# Substitutions in a nanobody against a dipteran farnesoic acid O-methyltransferase-like protein

Target, the farnesoic acid O-methyltransferase-like protein from Diptera (possibly one domain of it): MATAWISASVHGPYPPHMVPGGHDSDGTQIFVGRAHYAGDLLPAKVLPDKNAAYVAYGGQETLVEQVEVLVQRQLVWDTAVAGQVPLGAIVGGHTSDGEPLYIGRAHHEGSQTVGKVQCSHNCIYIPYGGAEVPVHTYEVLCER

Starting nanobody (VHH), 112 residues: EVQLVESGGGLVQAGGSLRLSCVASGIDVSRSALAWYRQPPGNERDWVATIFKEIIVYADSVKGRFTVSRDNAKNTLYLQMNSLEPEDTATYYCWDFKYDIWGQGTLVTVSS

Predicted starting complex, target first:
């Protein structure tokens, strides 16, 4: 089944077969999405049960209401560090200057949160607790 | 059960050196993504260094002074700290990525 980005409002409806991305610190399921913000296309944590989605940008965790959610069955999460991405990594977006952003997730304060892997910054950034949080050990979403 | 136990902390004068150890059980240090963090008194935890496979990366504040290594036979991760400064005073933790497990920490105090 091919990778597809499906438009959705955070209030739904959501397509079937959304890619799980982890969980919030309270156990709420996170799904993989992306959203346009401030000229960037950013990987997003999507929380259907909370009618919300968030992106990391400019030091902040920012709420967005319109997203694309990722639908695919044959993806895997591979461990990476220090801004590196494994072979087969999915490009989840880009900065306004054209730097590719990869889809990642990282542990933080009891969560496993979806964010943007930015190679030039040697980290993933995750939206968490109102902030854009850098983490140097993470997983990257890859095609087999 | 995964456990990480740090040791080797103590009181040291500025300019001195210490080596911290993190003994692991329930994981294989040679195959794990592991990190050192530190928490200065009254502050949040700060990332220090990460090791995964042959890749080691350091925070800018410690680059050139701190070195991560491991002894696979002892299943132990090390942090060699040289040219210590009072700003390096903190409780140092090792952390395992796969299981999101922290050690209990070892206190390093650097006096001027």

The site lay mainly on the target's strands, including Thr79 to Val81, His107 and Thr137 to Glu139, bordered by loop residues such as Ala82, Gln84 and His136. The nanobody, numbered sequentially here, met it with Thr50, Phe52, Ile55 and Val57 of CDR2 and Trp95, Phe97 and Asp100 of CDR3. Its framework residue Trp47 rested against the target's His136.

All structures and binding changes described here were computed, not measured. Each candidate was built from the best design so far and compared with it, and its substitutions were carried forward only if it ranked higher.

## D100N

D100N left the ranking essentially unchanged. In CDR3, Asp100 had rested against the target's His107. Asparagine offers nearly the same shape without the negative charge, but this candidate had no reliable pose, so its apparent tolerance was uncertain. Asp100 stayed.

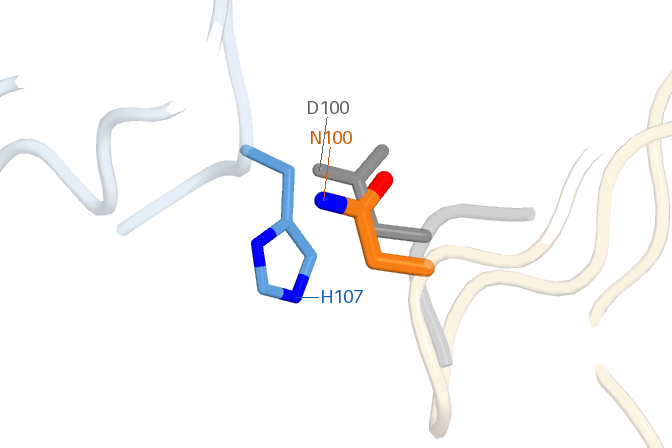
D100N beside the target's His107, with the old side chain gray, the new one orange and target residues blue. Only one of the repeated predictions is pictured each time, with dashes for its possible hydrogen bonds; the text counts only contacts that most of the models share.

## W95Y

With W95Y, the modelled interaction got weaker. The broad indole of CDR3's Trp95 had lain against the target's His107 and Thr137. Tyrosine's smaller ring may have covered them less well, though the new complex could not be placed with confidence.

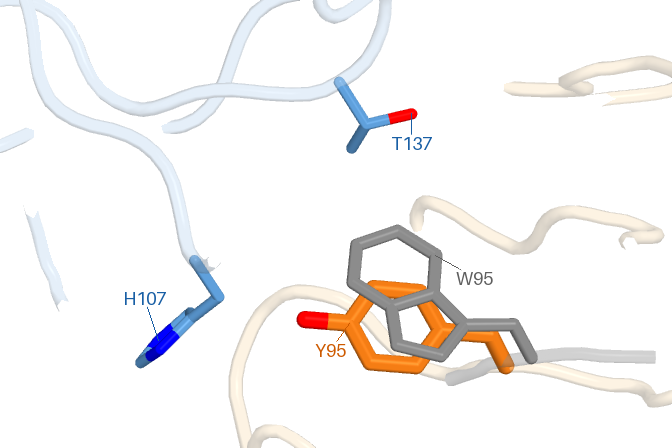
W95Y with the target's His107 and Thr137.

## T50S + F52N + F97L + D100K

T50S + F52N + F97L + D100K was computed to be unfavorable. It removed aromatic rings that had touched the target's Thr79 and, in Phe97's case, His107 and Thr137 to Glu139. It also trimmed Thr50 and reversed the charge at position 100. No dependable pose emerged, and no single substitution could be blamed.

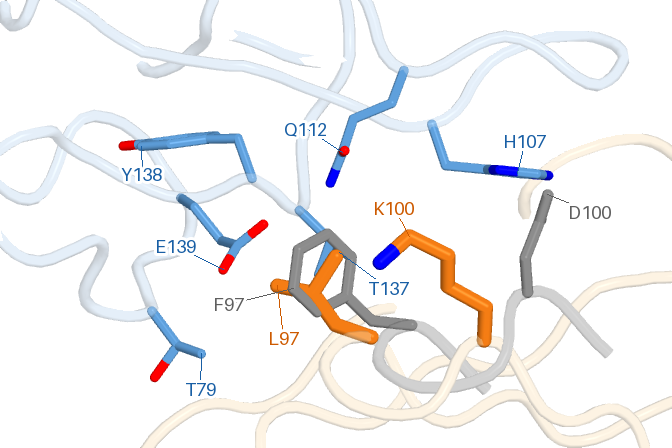
F97L and D100K with the target's Thr79, His107, Gln112 and Thr137 to Glu139.

## D100T

The D100T candidate ranked lower. Threonine is neutral like asparagine but branches next to the backbone, a shape that may have suited the space beside the target's His107 less well. Its pose was too uncertain to confirm this.

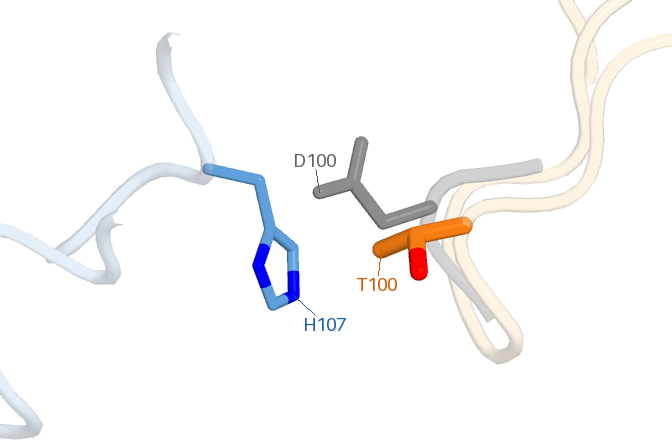
D100T next to the target's His107.

## T50N + F52N + I55N + W95S

Together, T50N + F52N + I55N + W95S weakened the modelled interaction. Thr50, Phe52 and Ile55 had all touched the target's Val81, while Trp95 covered His107 and Thr137. Small polar replacements plausibly gave up too much nonpolar surface, but their effects could not be separated and the pose was unreliable.

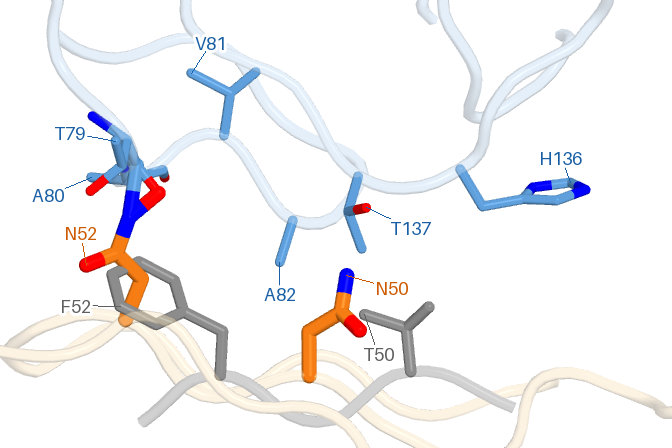
F52N and T50N with the target's Thr79 to Ala82, His136 and Thr137.

## F97H

F97H made the modelled interaction much stronger, and this candidate became the best design so far. Like phenylalanine, His97 in CDR3 touched the target's Thr79, Thr137 and Glu139 and made a backbone hydrogen bond to His107, but it no longer packed against His107 or Tyr138. A polar ring may have suited the neighborhood of Glu139 better, although the contacts alone did not explain so large a gain.

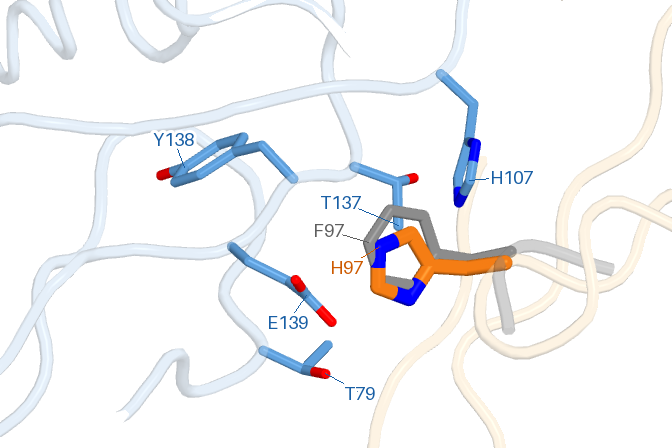
F97H among the target's Thr79, His107, Thr137, Tyr138 and Glu139.

## F52L

F52L ranked higher and was carried forward. Phe52 in CDR2 had touched the target's Thr79 and Val81, whereas leucine touched only Val81. Elsewhere, the nanobody's His97 gained a hydrogen bond to the target's Glu139. A smaller hydrophobic side chain may have let the interface settle into this arrangement.

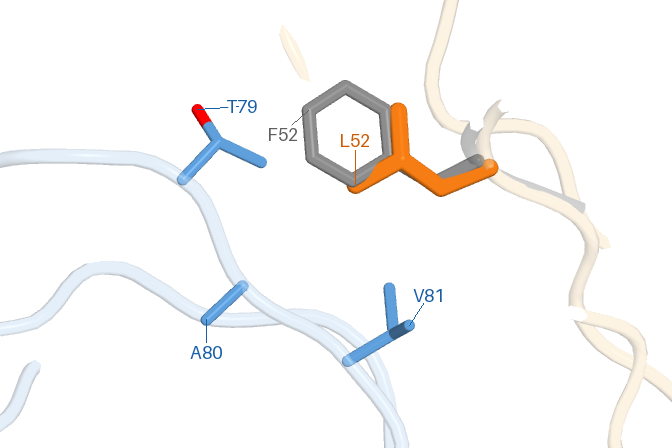
F52L against the target's Thr79, Ala80 and Val81.

## A33Y + L52V + W95Y + H97Y

The combination A33Y + L52V + W95Y + H97Y ranked far lower and gave no trustworthy pose. Ala33 in CDR1 had only grazed the target's Thr79 and Thr137, and a tyrosine there may have crowded them. However, W95Y had already been unfavorable alone, and contacts with the target's Val81 and Glu139 were also at stake, so the cause remained open.

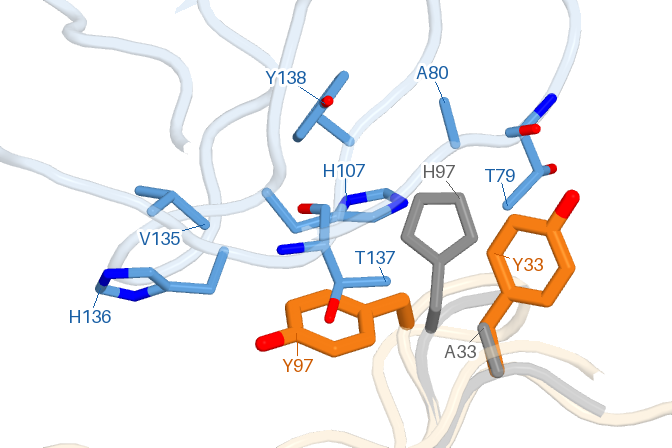
H97Y and A33Y, laid onto the earlier design's pose, with the target's Thr79, Ala80, His107 and Val135 to Tyr138.

## V57A

V57A was computed to be favorable and joined the best design so far. Valine at this CDR2 position had pressed against the target's Ala82, which alanine only brushed. Less bulk may have let the surfaces fit more comfortably, but no new contact accounted for the improvement.

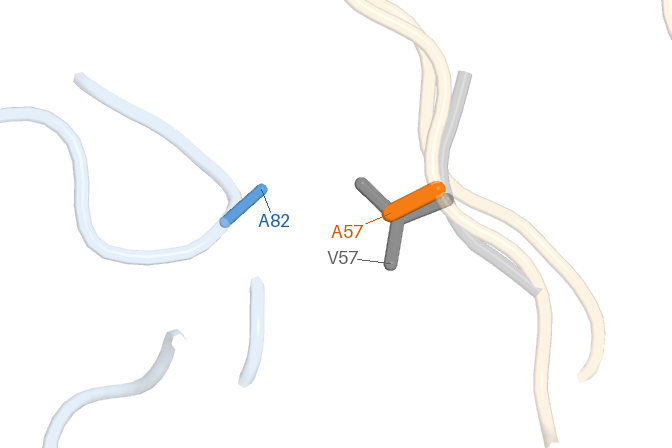
V57A beside the target's Ala82.

## V29I + L52I + K53R + K98R

The modelled interaction grew stronger with V29I + L52I + K53R + K98R, and all four were kept. Leu52 had by then been touching the target's Thr79 and Val81, and Ile52 added Ala80, suggesting a good fit along that strand. Positions 29 and 53 made no persistent target contact before or after, while Arg98 just reached His107.

Elsewhere, the nanobody's Thr50 gained packing against Thr137 and its Ala57 against Val81, while Ile55 lost Val81 and His97 lost Thr137. The gain could be credited only to the group.

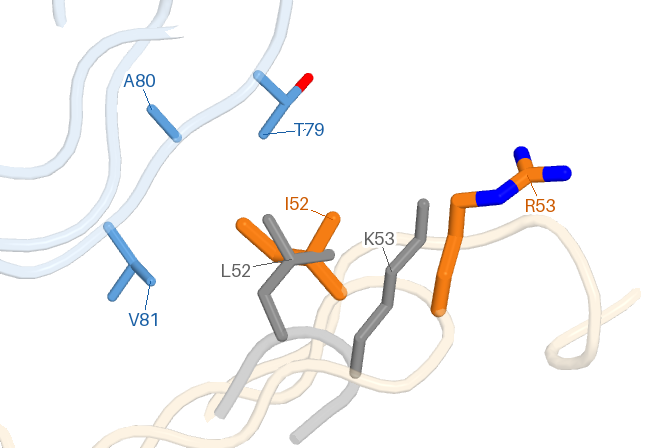
L52I and K53R with the target's Thr79, Ala80 and Val81.

## D100E

D100E was computed to be strongly unfavorable, and no convincing pose was found. Glutamate kept aspartate's charge but added a methylene group. Negative charge alone was evidently not enough beside the target's His107, and the extra length may have fitted poorly.

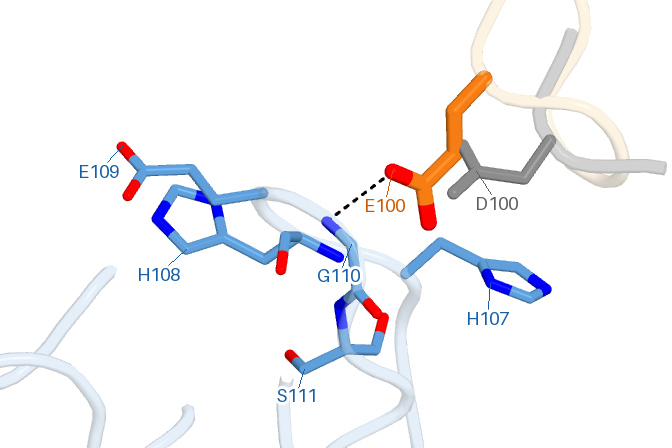
D100E with the target's His107 to Ser111.

## H97Y

On its own, H97Y ranked about level, so histidine stayed. Tyrosine preserved the hydrogen bonds to the target's His107 and Glu139 and added one to the backbone of Arg105. Its packing spread beyond Glu139 to Thr79, His107, Thr137 and Tyr138, and the nanobody's Ala33 settled against Thr79. Either polar ring seemed to serve, and broader contact brought no predicted benefit.

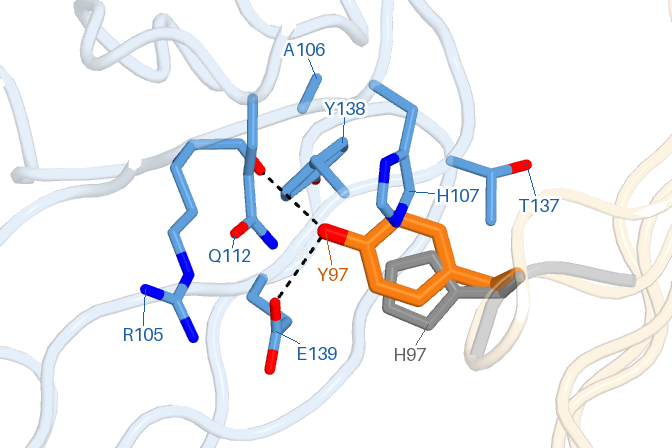
H97Y among the target's Arg105 to His107, Gln112 and Thr137 to Glu139.

## D100S

D100S weakened the modelled interaction sharply. Serine still touched the target's His107, as aspartate had, so the contacts did not explain the drop. Its short hydroxyl side chain may have been a poor substitute for the flat, polar end group shared by aspartate and asparagine.

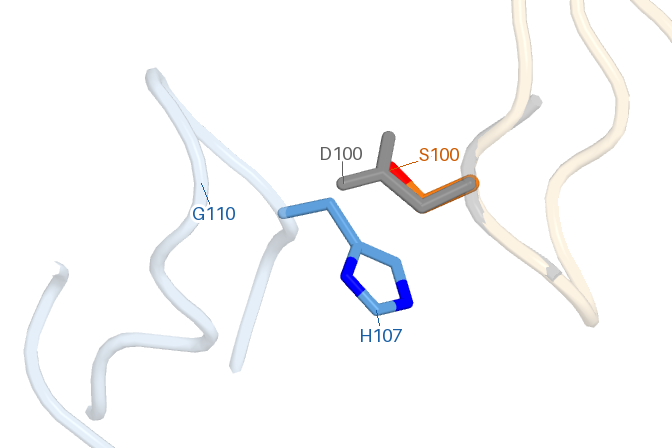
D100S with the target's His107 and Gly110.

## D100R

With D100R, the candidate ranked much lower and lacked a reliable pose. Arginine put a long, positively charged side chain where a short acid had met the target's His107. Either size or charge could have interfered.

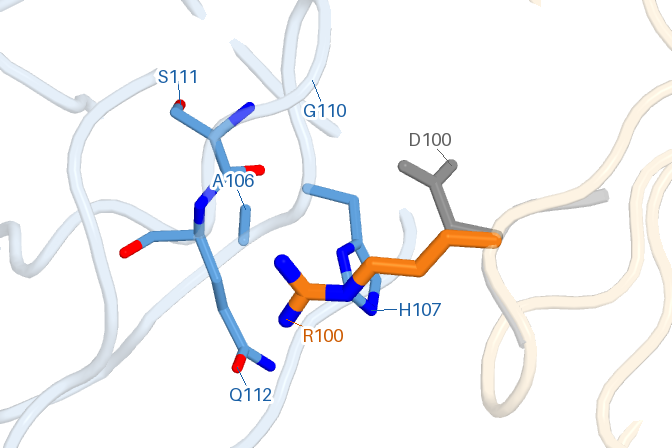
D100R, laid onto the earlier design's pose, with the target's Ala106, His107 and Gly110 to Gln112.

## T50N

T50N proved highly unfavorable in the computation. Thr50 in CDR2 had packed against the target's Val81 and Thr137 and formed a hydrogen bond to Thr137. Asparagine can also form hydrogen bonds, but it reaches farther and lacks threonine's methyl group. It probably could not fill both roles, though its pose remained unresolved.

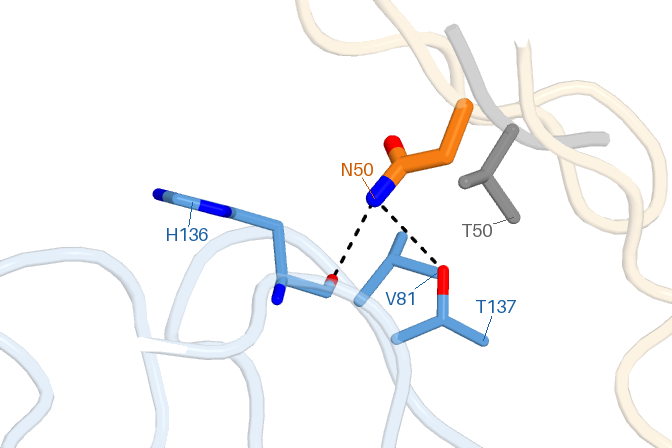
T50N with the target's Val81, His136 and Thr137.

## T50H

The modelled interaction became much weaker with T50H. An imidazole ring may have been too bulky for threonine's place between the target's Val81 and Thr137, although no dependable pose was available to show this.

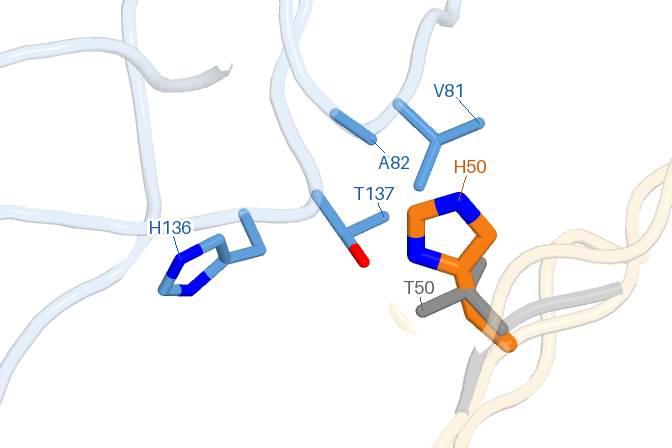
T50H, laid onto the earlier design's pose, with the target's Val81, Ala82, His136 and Thr137.

## R98N

R98N was computed to be roughly neutral and was not kept. Arg98 in CDR3 had only skimmed the target's His107, and asparagine made no lasting contact. That light touch apparently contributed little.

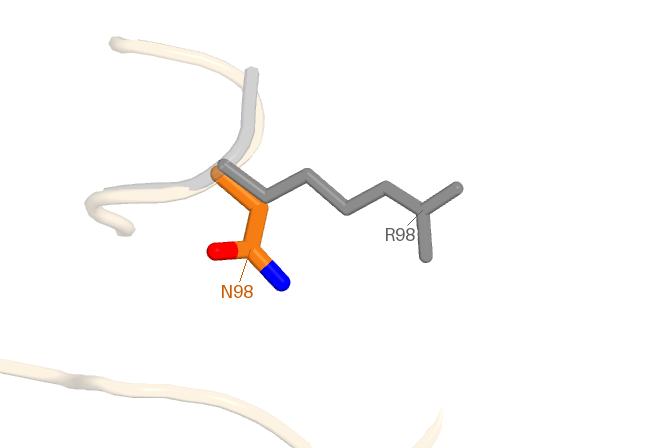
R98N, with no target residue close enough to be drawn.

## T50I

For T50I, the ranking fell steeply, with no credible pose. Isoleucine branches like threonine but is larger and has no hydroxyl to offer the target's Thr137. Together with the asparagine and histidine results, this suggested that position 50 needed both compactness and a well-placed polar group.

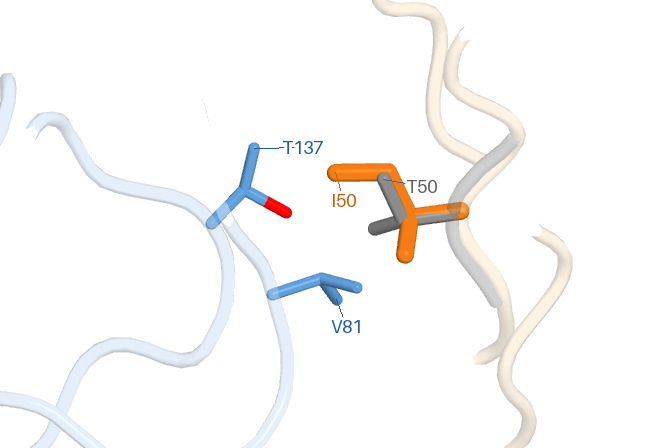
T50I, laid onto the earlier design's pose, with the target's Val81 and Thr137.

## The best design and what the predictions favor

The best design overall carried V29I + F52I + K53R + V57A + F97H + K98R. It ranked far higher than the starting nanobody, and its interface was predicted with confidence.

Final sequence: EVQLVESGGGLVQAGGSLRLSCVASGIDISRSALAWYRQPPGNERDWVATIIREIIAYADSVKGRFTVSRDNAKNTLYLQMNSLEPEDTATYYCWDHRYDIWGQGTLVTVSS

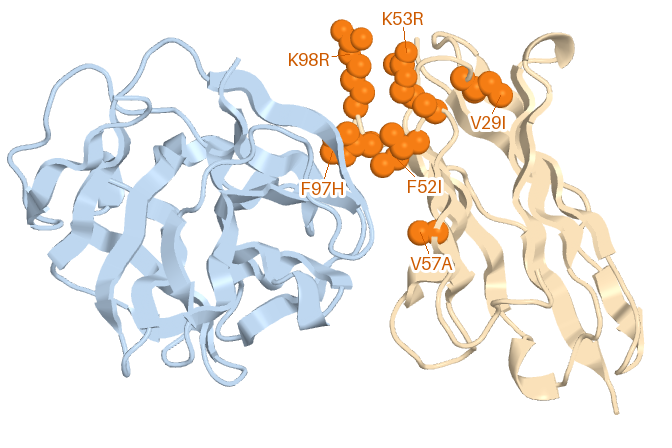
The whole final complex, with the target pale blue, the nanobody pale orange and side chains that differ from the start as orange spheres.

Along the target's Thr79 to Ala82, the predictions favored modest hydrophobic side chains: leucine or isoleucine at nanobody position 52 and alanine at 57. Between the target's Val81 and Thr137, they favored Thr50, which combined close packing with a hydrogen bond. The nanobody's Trp47 stayed against the target's His136 but was never varied.

Around the target's His107, Thr137 and Glu139, the predictions favored the broad ring of Trp95 and a polar ring at position 97, either histidine or tyrosine, able to form a hydrogen bond to Glu139. Position 100 did best with aspartate against His107, and asparagine was an uncertain alternative.

The predictions argued against tyrosine at 95, asparagine or bulkier side chains at 50, and threonine, serine, glutamate or arginine at 100. They also disfavored both candidates that replaced several hydrophobic contact residues with smaller, mostly polar ones.